# Mutating a minibinder against a ParE-like toxin domain

The target is a ParE-like toxin domain-containing protein from Pseudomonadaceae, and the sequence studied may represent a single domain of it. The binder is a helical miniprotein of 69 residues.

Target sequence: MHTIQAILSSCPHQVSACHKAKALDIDQALHAGVPFTALGGKRVRCREGLLRFKLGSDWRLLYQLVATGYVPCALVSRQCFERELKRRRVIKAYNLQSQEKQA

Starting binder: MEEYFQIIWDEWMRESGEELAIEVLIEIFYNRYDDMMNARGEIVDQAIEEIVRAGLNRFLRRKIAELNQ

Folding the sequences together gives this model.
Amino acid sequence: MHTIQAILSSCPHQVSACHKAKALDIDQALHAGVPFTALGGKRVRCREGLLRFKLGSDWRLLYQLVATGYVPCALVSRQCFERELKRRRVIKAYNLQSQEKQA
Amino acid sequence: MEEYFQIIWDEWMRESGEELAIEVLIEIFYNRYDDMMNARGEIVDQAIEEIVRAGLNRFLRRKIAELNQ
Repeated sequence: MHTIQAILSSCPHQVSACHKAKALDIDQALHAGVPFTALGGKRVRCREGLLRFKLGSDWRLLYQLVATGYVPCALVSRQCFERELKRRRVIKAYNLQSQEKQA
Repeated sequence: MEEYFQIIWDEWMRESGEELAIEVLIEIFYNRYDDMMNARGEIVDQAIEEIVRAGLNRFLRRKIAELNQ
């Protein structure tokens, strides 16, 4: 689990400043209580609680919906997103209960 | 809507044709379908999504059965 800043600092270099700005806007709106559907987000139904936002045609911003709200998990290419869907275990990258115990 | 599913299927088969669990294939195809609709300026709301996913389930099961003949 990371902050949006941590995700953006470690994301692929090819992610443009424009896409990074949109990612920040999405994060701010989510924390302000805007529903994820209003921001173009959709549930990834093969993964419980996983939400996907588009940053242009090439990039996908992933959030996990947990009891405390929306937590950013990754910023990946469209191709990597599909690859992660094929890897059932990897797409459930975190457990809310485990993270709460660690905090 | 099946004409778009066929386009995605043809692309999928050219790329890999990888056999996956049906729920994973539906998710991949749904996301590609959603991308195609958004590129056309069309919004796939929740009600349309349910129809599309049901259609994808039928379409993909048929295509997979045809491959096994």

The site on the target is rich in basic side chains. A loop carries Lys42, Arg43, Val44, Arg45 and Cys46, strands supply Arg52, Lys54 and Arg60, and a helix presents Arg78, Phe81, Glu82, Leu85 and Lys86. The starting binder lays its second helix across this surface, with its first and third helices and connecting loops touching the margins.

All structures and binding effects described here are predicted by computation, and none has been measured. Each candidate is made from, and compared with, the best design so far, called the template.

## E50Q

With E50Q, in the third helix, the candidate is predicted to bind more weakly than the template. The binder's Glu50 forms a salt bridge with the target's Arg45, whereas glutamine only grazes that residue. Because the two side chains are nearly the same size, the missing negative charge is the likely cause. The template keeps Glu50.

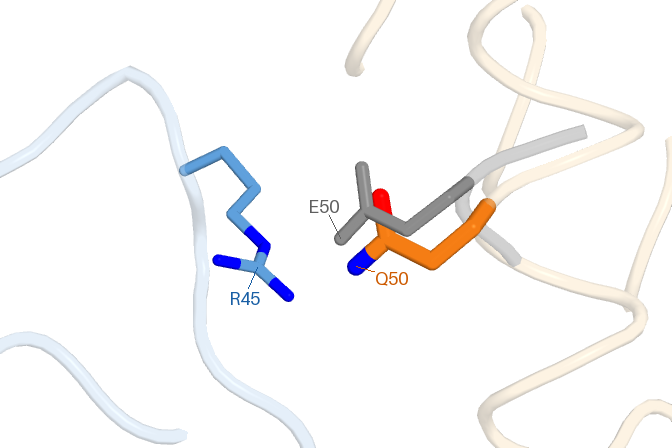
E50Q is shown beside the target's Arg45, with the old side chain in gray, the new one in orange and the target's residues in blue. Each close-up shows one of several predicted models, with close polar atoms joined by dashes; only those that persist from model to model count as bonds in the text.

## D35A

D35A, in the second helix, is expected to reduce affinity. The binder's Asp35 pairs with the target's Lys54, Arg60 and Arg78, while alanine holds no lasting contact. A methyl group can neither reach these side chains nor offset their clustered charge, which plausibly explains the loss. Asp35 is retained.

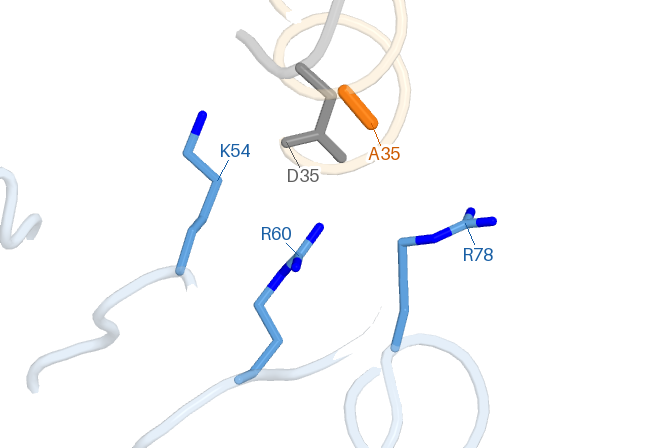
D35A is shown with the target's Lys54, Arg60 and Arg78.

## E18D and I28K

The candidate combining E18D and I28K is much less likely to bind, by the model, and cannot be placed reliably on the target. In the template, Glu18 reaches from a loop to form a salt bridge with the target's Lys86, and Ile28 in the second helix rests against the target's Glu82. Aspartate may be too short to preserve the former contact, and lysine brings a positive charge into a nonpolar position facing a largely basic surface. Either could be responsible, and neither is kept.

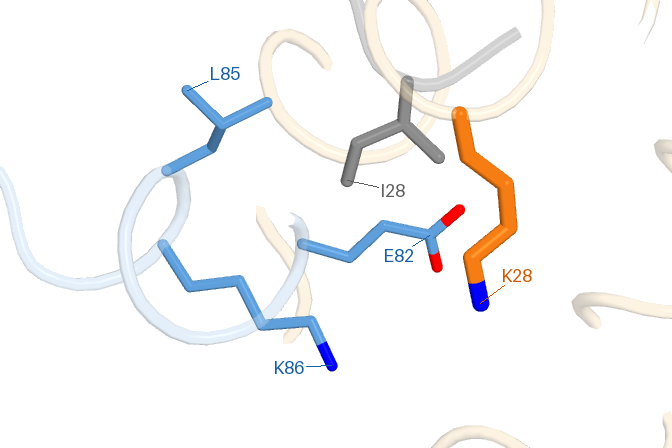
I28K is shown with the target's Glu82, Leu85 and Lys86, the variant being laid onto the earlier design's pose.

## R53E

R53E leaves predicted binding about the same. The binder's Arg53, in the third helix, lies against the target's Arg45 despite their like charges, and glutamate replaces this arrangement with salt bridges to Lys42 and Arg45.

The pose shifts, however. The binder's Glu27, Asn31 and Gln46 gain contacts with the target's Lys42, Arg60 and Thr37, respectively. Meanwhile, its Tyr30 and the backbone of its Val44 lose their hydrogen bonds to Lys42, and Glu50 no longer pairs with Arg45. The gains and losses appear to cancel, and the template is unchanged.

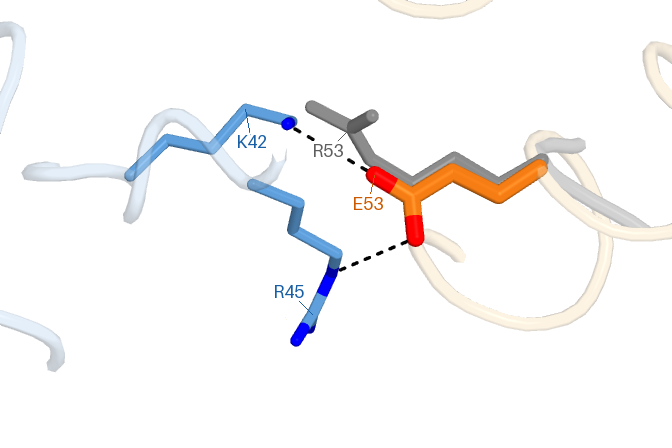
R53E is shown with the target's Lys42 and Arg45, the old binder being laid onto the new pose.

## R53Y

A tyrosine at the same position, R53Y, performs on a par with the template in silico. It removes the like-charge pairing, lies against the target's Lys42 and Arg45, and hydrogen-bonds to Lys42. Since basic, acidic and aromatic residues fare similarly here, position 53 seems to have little influence on the outcome. Arg53 stays.

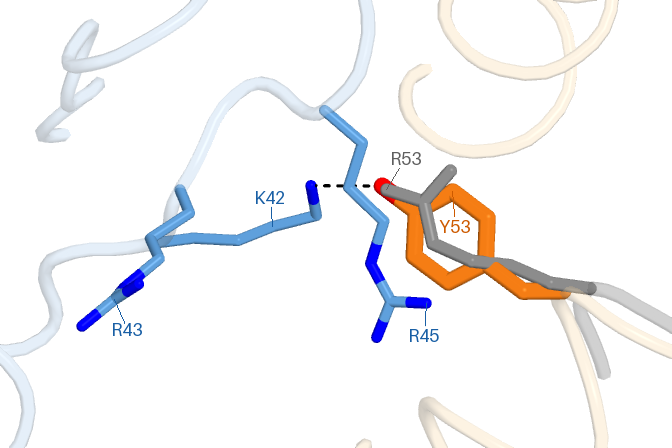
R53Y is shown with the target's Lys42, Arg43 and Arg45.

## L20K and D34E

Together, L20K and D34E produce no clear change in expected affinity. In the binder's loop, Lys20 rests on the target's Lys86 as leucine did. In the second helix, Glu34 preserves the salt bridges to the target's Arg52 and Lys54 and extends to Lys42, against which the binder's Glu49 now also packs. The binder's Glu18, however, loses its salt bridge to Lys86. The mutations could be individually neutral or could offset each other, and the pair is not adopted.

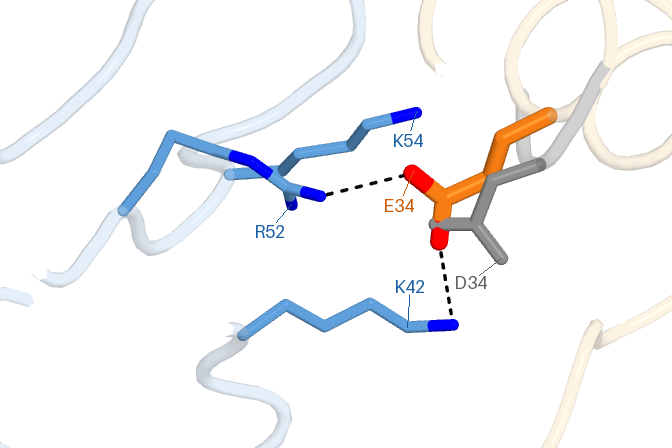
D34E is shown with the target's Lys42, Arg52 and Lys54.

## E27G

The E27G candidate underperforms severely in silico, with no dependable binding pose. The binder's Glu27 projects from the second helix, fits against the target's Val44, Cys46 and Leu85, and hydrogen-bonds to the backbone of Arg45. Glycine can supply none of these side-chain contacts, and its flexibility may also destabilize the helix. The mutation is discarded.

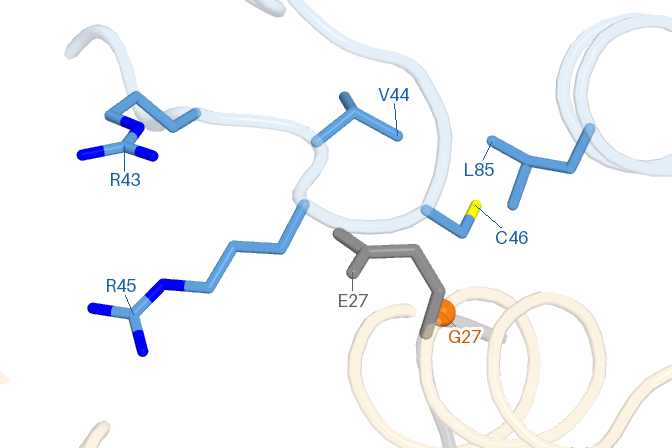
E27G is shown with the target's Arg43, Val44, Arg45, Cys46 and Leu85.

## A21S and E27M

Pairing A21S with E27M gives a candidate predicted to bind far more weakly, again without a trustworthy pose. The binder's Ala21 sits in a loop and only brushes the target's Arg88. Methionine at position 27 offers length and suits a helix, but lacks the carboxylate that bonds to the target's backbone at Arg45. Taken with the glycine result, this suggests that the polar tip of Glu27 matters, although a contribution from Ser21 cannot be excluded. The template keeps both original residues.

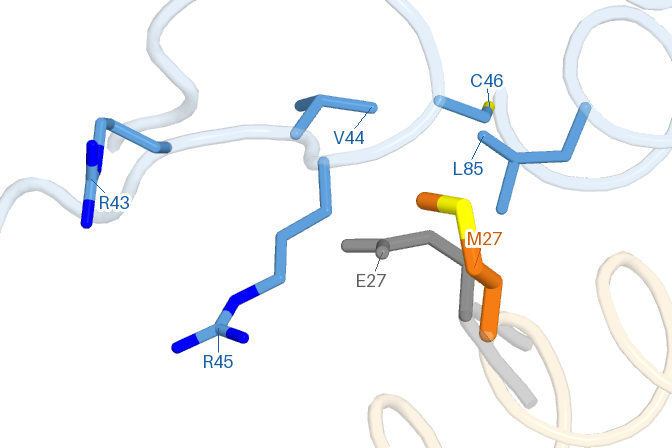
E27M is shown with the target's Arg43, Val44, Arg45, Cys46 and Leu85.

## R32E

By the model, the charge reversal R32E makes binding much less likely, and the complex can no longer be predicted with confidence. The binder's Arg32, in the second helix, forms a salt bridge with the target's Glu82, an acidic exception within this basic site. Glutamate would presumably turn that attraction into repulsion, so the local partner appears to matter more than the overall charge of the surface. Arg32 is retained.

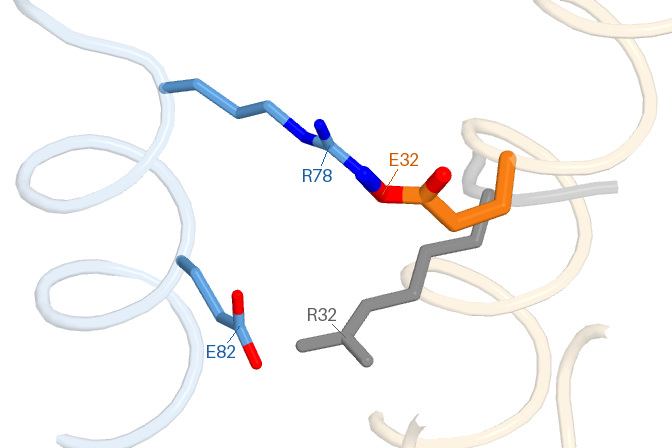
R32E is shown with the target's Arg78 and Glu82.

## N31D

N31D is expected to enhance affinity. The binder's Asn31, in the second helix, makes only glancing contact with the target's Arg52 and Phe81. Aspartate forms salt bridges with Arg52, Lys54 and Arg60, packs against Phe81, and is joined to Lys54 by a backbone hydrogen bond as well. It adds charge with almost no change in shape, which seems well suited to this cluster on the target's strands.

There are apparent costs: Asp31 lies near the target's Glu82, and the binder's Arg32 is now close to Arg78, which Asp35 no longer engages. The binder's Glu27 also trades packing on Leu85 for packing on Arg45. The new salt bridges probably outweigh these changes, and the candidate becomes the template.

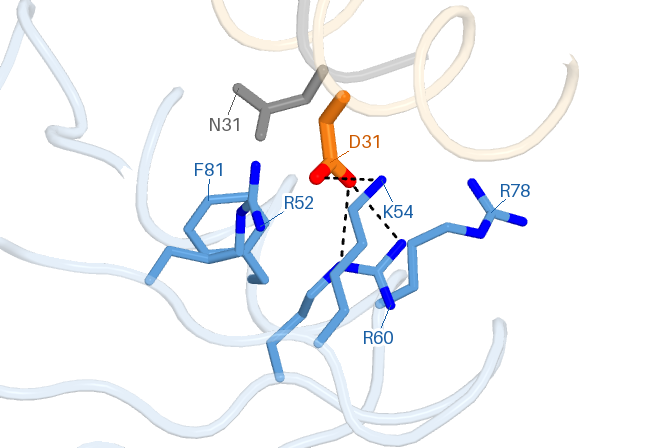
N31D is shown with the target's Arg52, Lys54, Arg60, Arg78 and Phe81.

## E23D

Predicted binding is essentially unaltered by E23D. The binder's Glu23, early in the second helix, just reaches the target's Cys46, while aspartate forms a salt bridge with Arg89. An ion pair at the margin of a site competes with water and may contribute little, which could be the case here. The mutation is not carried forward.

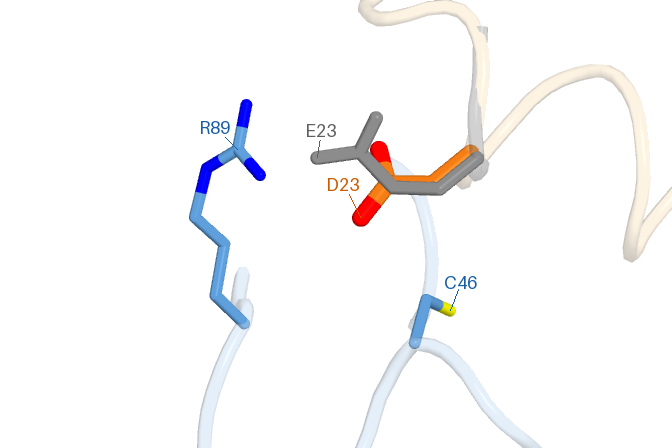
E23D is shown with the target's Cys46 and Arg89.

## E23H and E50L

The combination of E23H and E50L is expected to reduce affinity sharply. His23 skims the target's Cys46 much as glutamate did, whereas Leu50 gives up the salt bridge to Arg45 and finds no stable contact in its place. The result agrees with E50Q in pointing to a need for an acid at position 50. However, both mutations remove negative charge, and their shares of this larger loss cannot be separated. Neither enters the template.

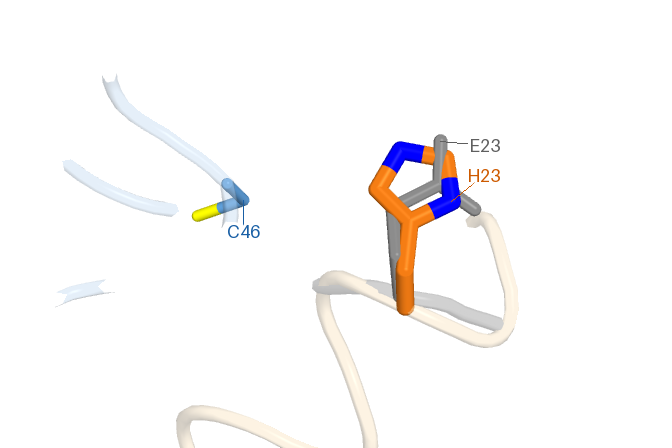
E23H is shown with the target's Cys46.

## E23M and D31Y

With E23M and D31Y, the candidate falls far below the template in silico. Met23 packs against the target's Cys46. Tyr31 spreads over Lys42, Val44, Arg52 and Phe81 and hydrogen-bonds to the backbone of Arg43, but forfeits the salt bridges to Arg52, Lys54 and Arg60. Elsewhere, the binder's Val24 loses its packing on Leu85 and Asp34 its packing on Lys54, while Asn38 gains a hydrogen bond to Lys54 and Arg32 is no longer close to Arg78.

Broad aromatic contact seems a poor substitute for charge pairing at position 31, though the effect of Met23 is not isolated. The template keeps Glu23 and Asp31.

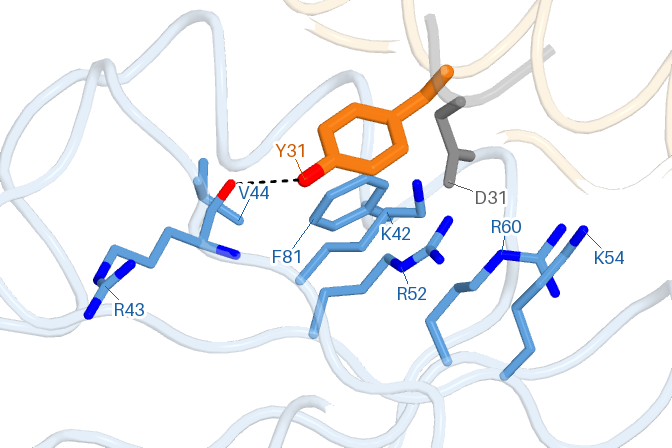
D31Y is shown with the target's Lys42, Arg43, Val44, Arg52, Lys54, Arg60 and Phe81.

## A21P and Q46D

The candidate carrying A21P and Q46D is predicted to bind more tightly. In this template, neither Ala21 in the loop nor Gln46 in the third helix touches the target consistently. Pro21 also stays clear, and Asp46 only grazes the target's Lys42, while the binder's Glu27 moves its packing from Arg45 back to Leu85.

These contacts do not account for the gain. Proline might stiffen the loop, and aspartate might add longer-range attraction to the basic surface, but neither can be credited individually. Both pass into the new template.

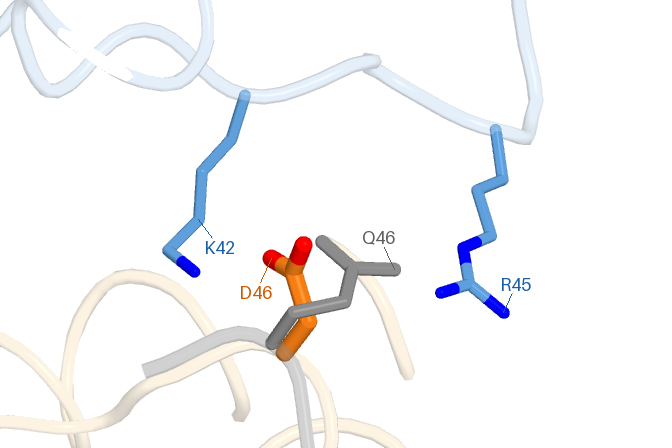
Q46D is shown with the target's Lys42 and Arg45.

## D34E

Introduced alone, D34E outperforms the current template in silico. The binder's Asp34 at this stage packs and pairs with the target's Lys54. Glutamate, longer by a methylene group, maintains those interactions and also forms a salt bridge with Arg52. The binder's Glu27 again exchanges Leu85 for Arg45, and Ile28 loses contact with the target's Lys86.

The extra reach plausibly helps in this setting. When D34E accompanied L20K without a net effect, the template's aspartate already engaged Arg52, so there may have been less to gain, or Lys20 may have masked a benefit. Glu34 is carried forward.

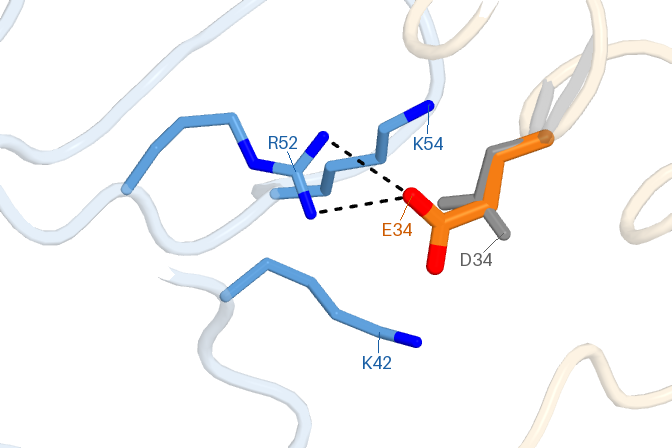
D34E is shown with the target's Lys42, Arg52 and Lys54, the old binder being laid onto the new pose.

## E23D alongside Glu34

On the updated template, E23D is about as likely to bind as its parent, by the model. Glutamate and aspartate both rest against the target's Cys46, and the binder's Glu27 switches from Arg45 to Leu85. The two acids again appear interchangeable at this position, and Glu23 remains.

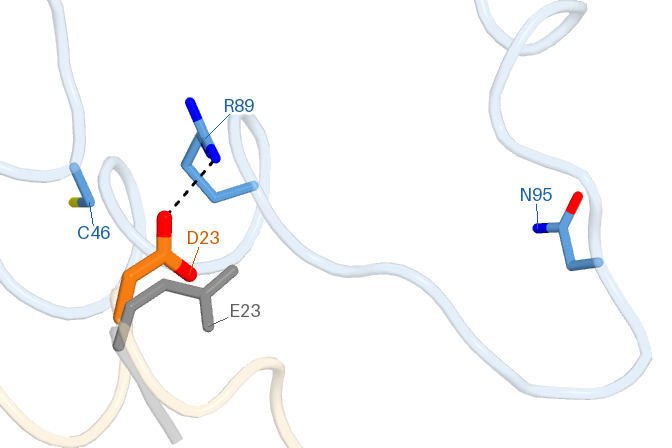
E23D is shown with the target's Cys46, Arg89 and Asn95.

## The final design and what the target favors

The best design carries A21P, N31D, D34E and Q46D. It is predicted to bind far more tightly than the starting binder, and its interface is modelled with confidence.

Final binder: MEEYFQIIWDEWMRESGEELPIEVLIEIFYDRYEDMMNARGEIVDDAIEEIVRAGLNRFLRRKIAELNQ

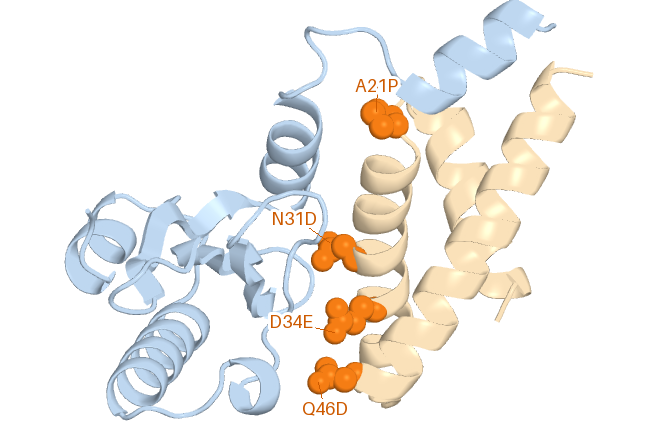
The whole final complex is shown with the target in pale blue, the binder in pale orange and the side chains that differ from the start as orange spheres.

The predictions favor an acidic face on the binder's second helix, directed at the target's Arg52, Lys54 and Arg60. It consists of a compact aspartate at position 31, a longer glutamate at 34 and an aspartate at 35. They also favor Glu27, which fits against the target's loop and bonds to the backbone of Arg45, an acid at position 50 to meet that arginine's side chain, and a basic residue at 32 opposite the target's Glu82.

Around this core, the binder's Tyr30 and Glu49 engage the target's Lys42, Val24 and Ile28 pack against the target's helix, and Trp12, Glu18 and Leu20 meet Lys86, although none of these is tested alone. Pro21 and Asp46 are supported only as a pair. Position 53 tolerates varied chemistry, and position 23 accepts either acid.

The models argue against neutralizing the central acids, shortening position 27, or placing a negative charge at 32. They also caution against bulk at 31 and lysine at 28, though both appear only alongside another mutation. Added contacts or negative charge do not by themselves ensure tighter predicted binding: the clearest gains come from a carboxylate positioned to reach the basic cluster on the target's strands while the existing interface is largely preserved.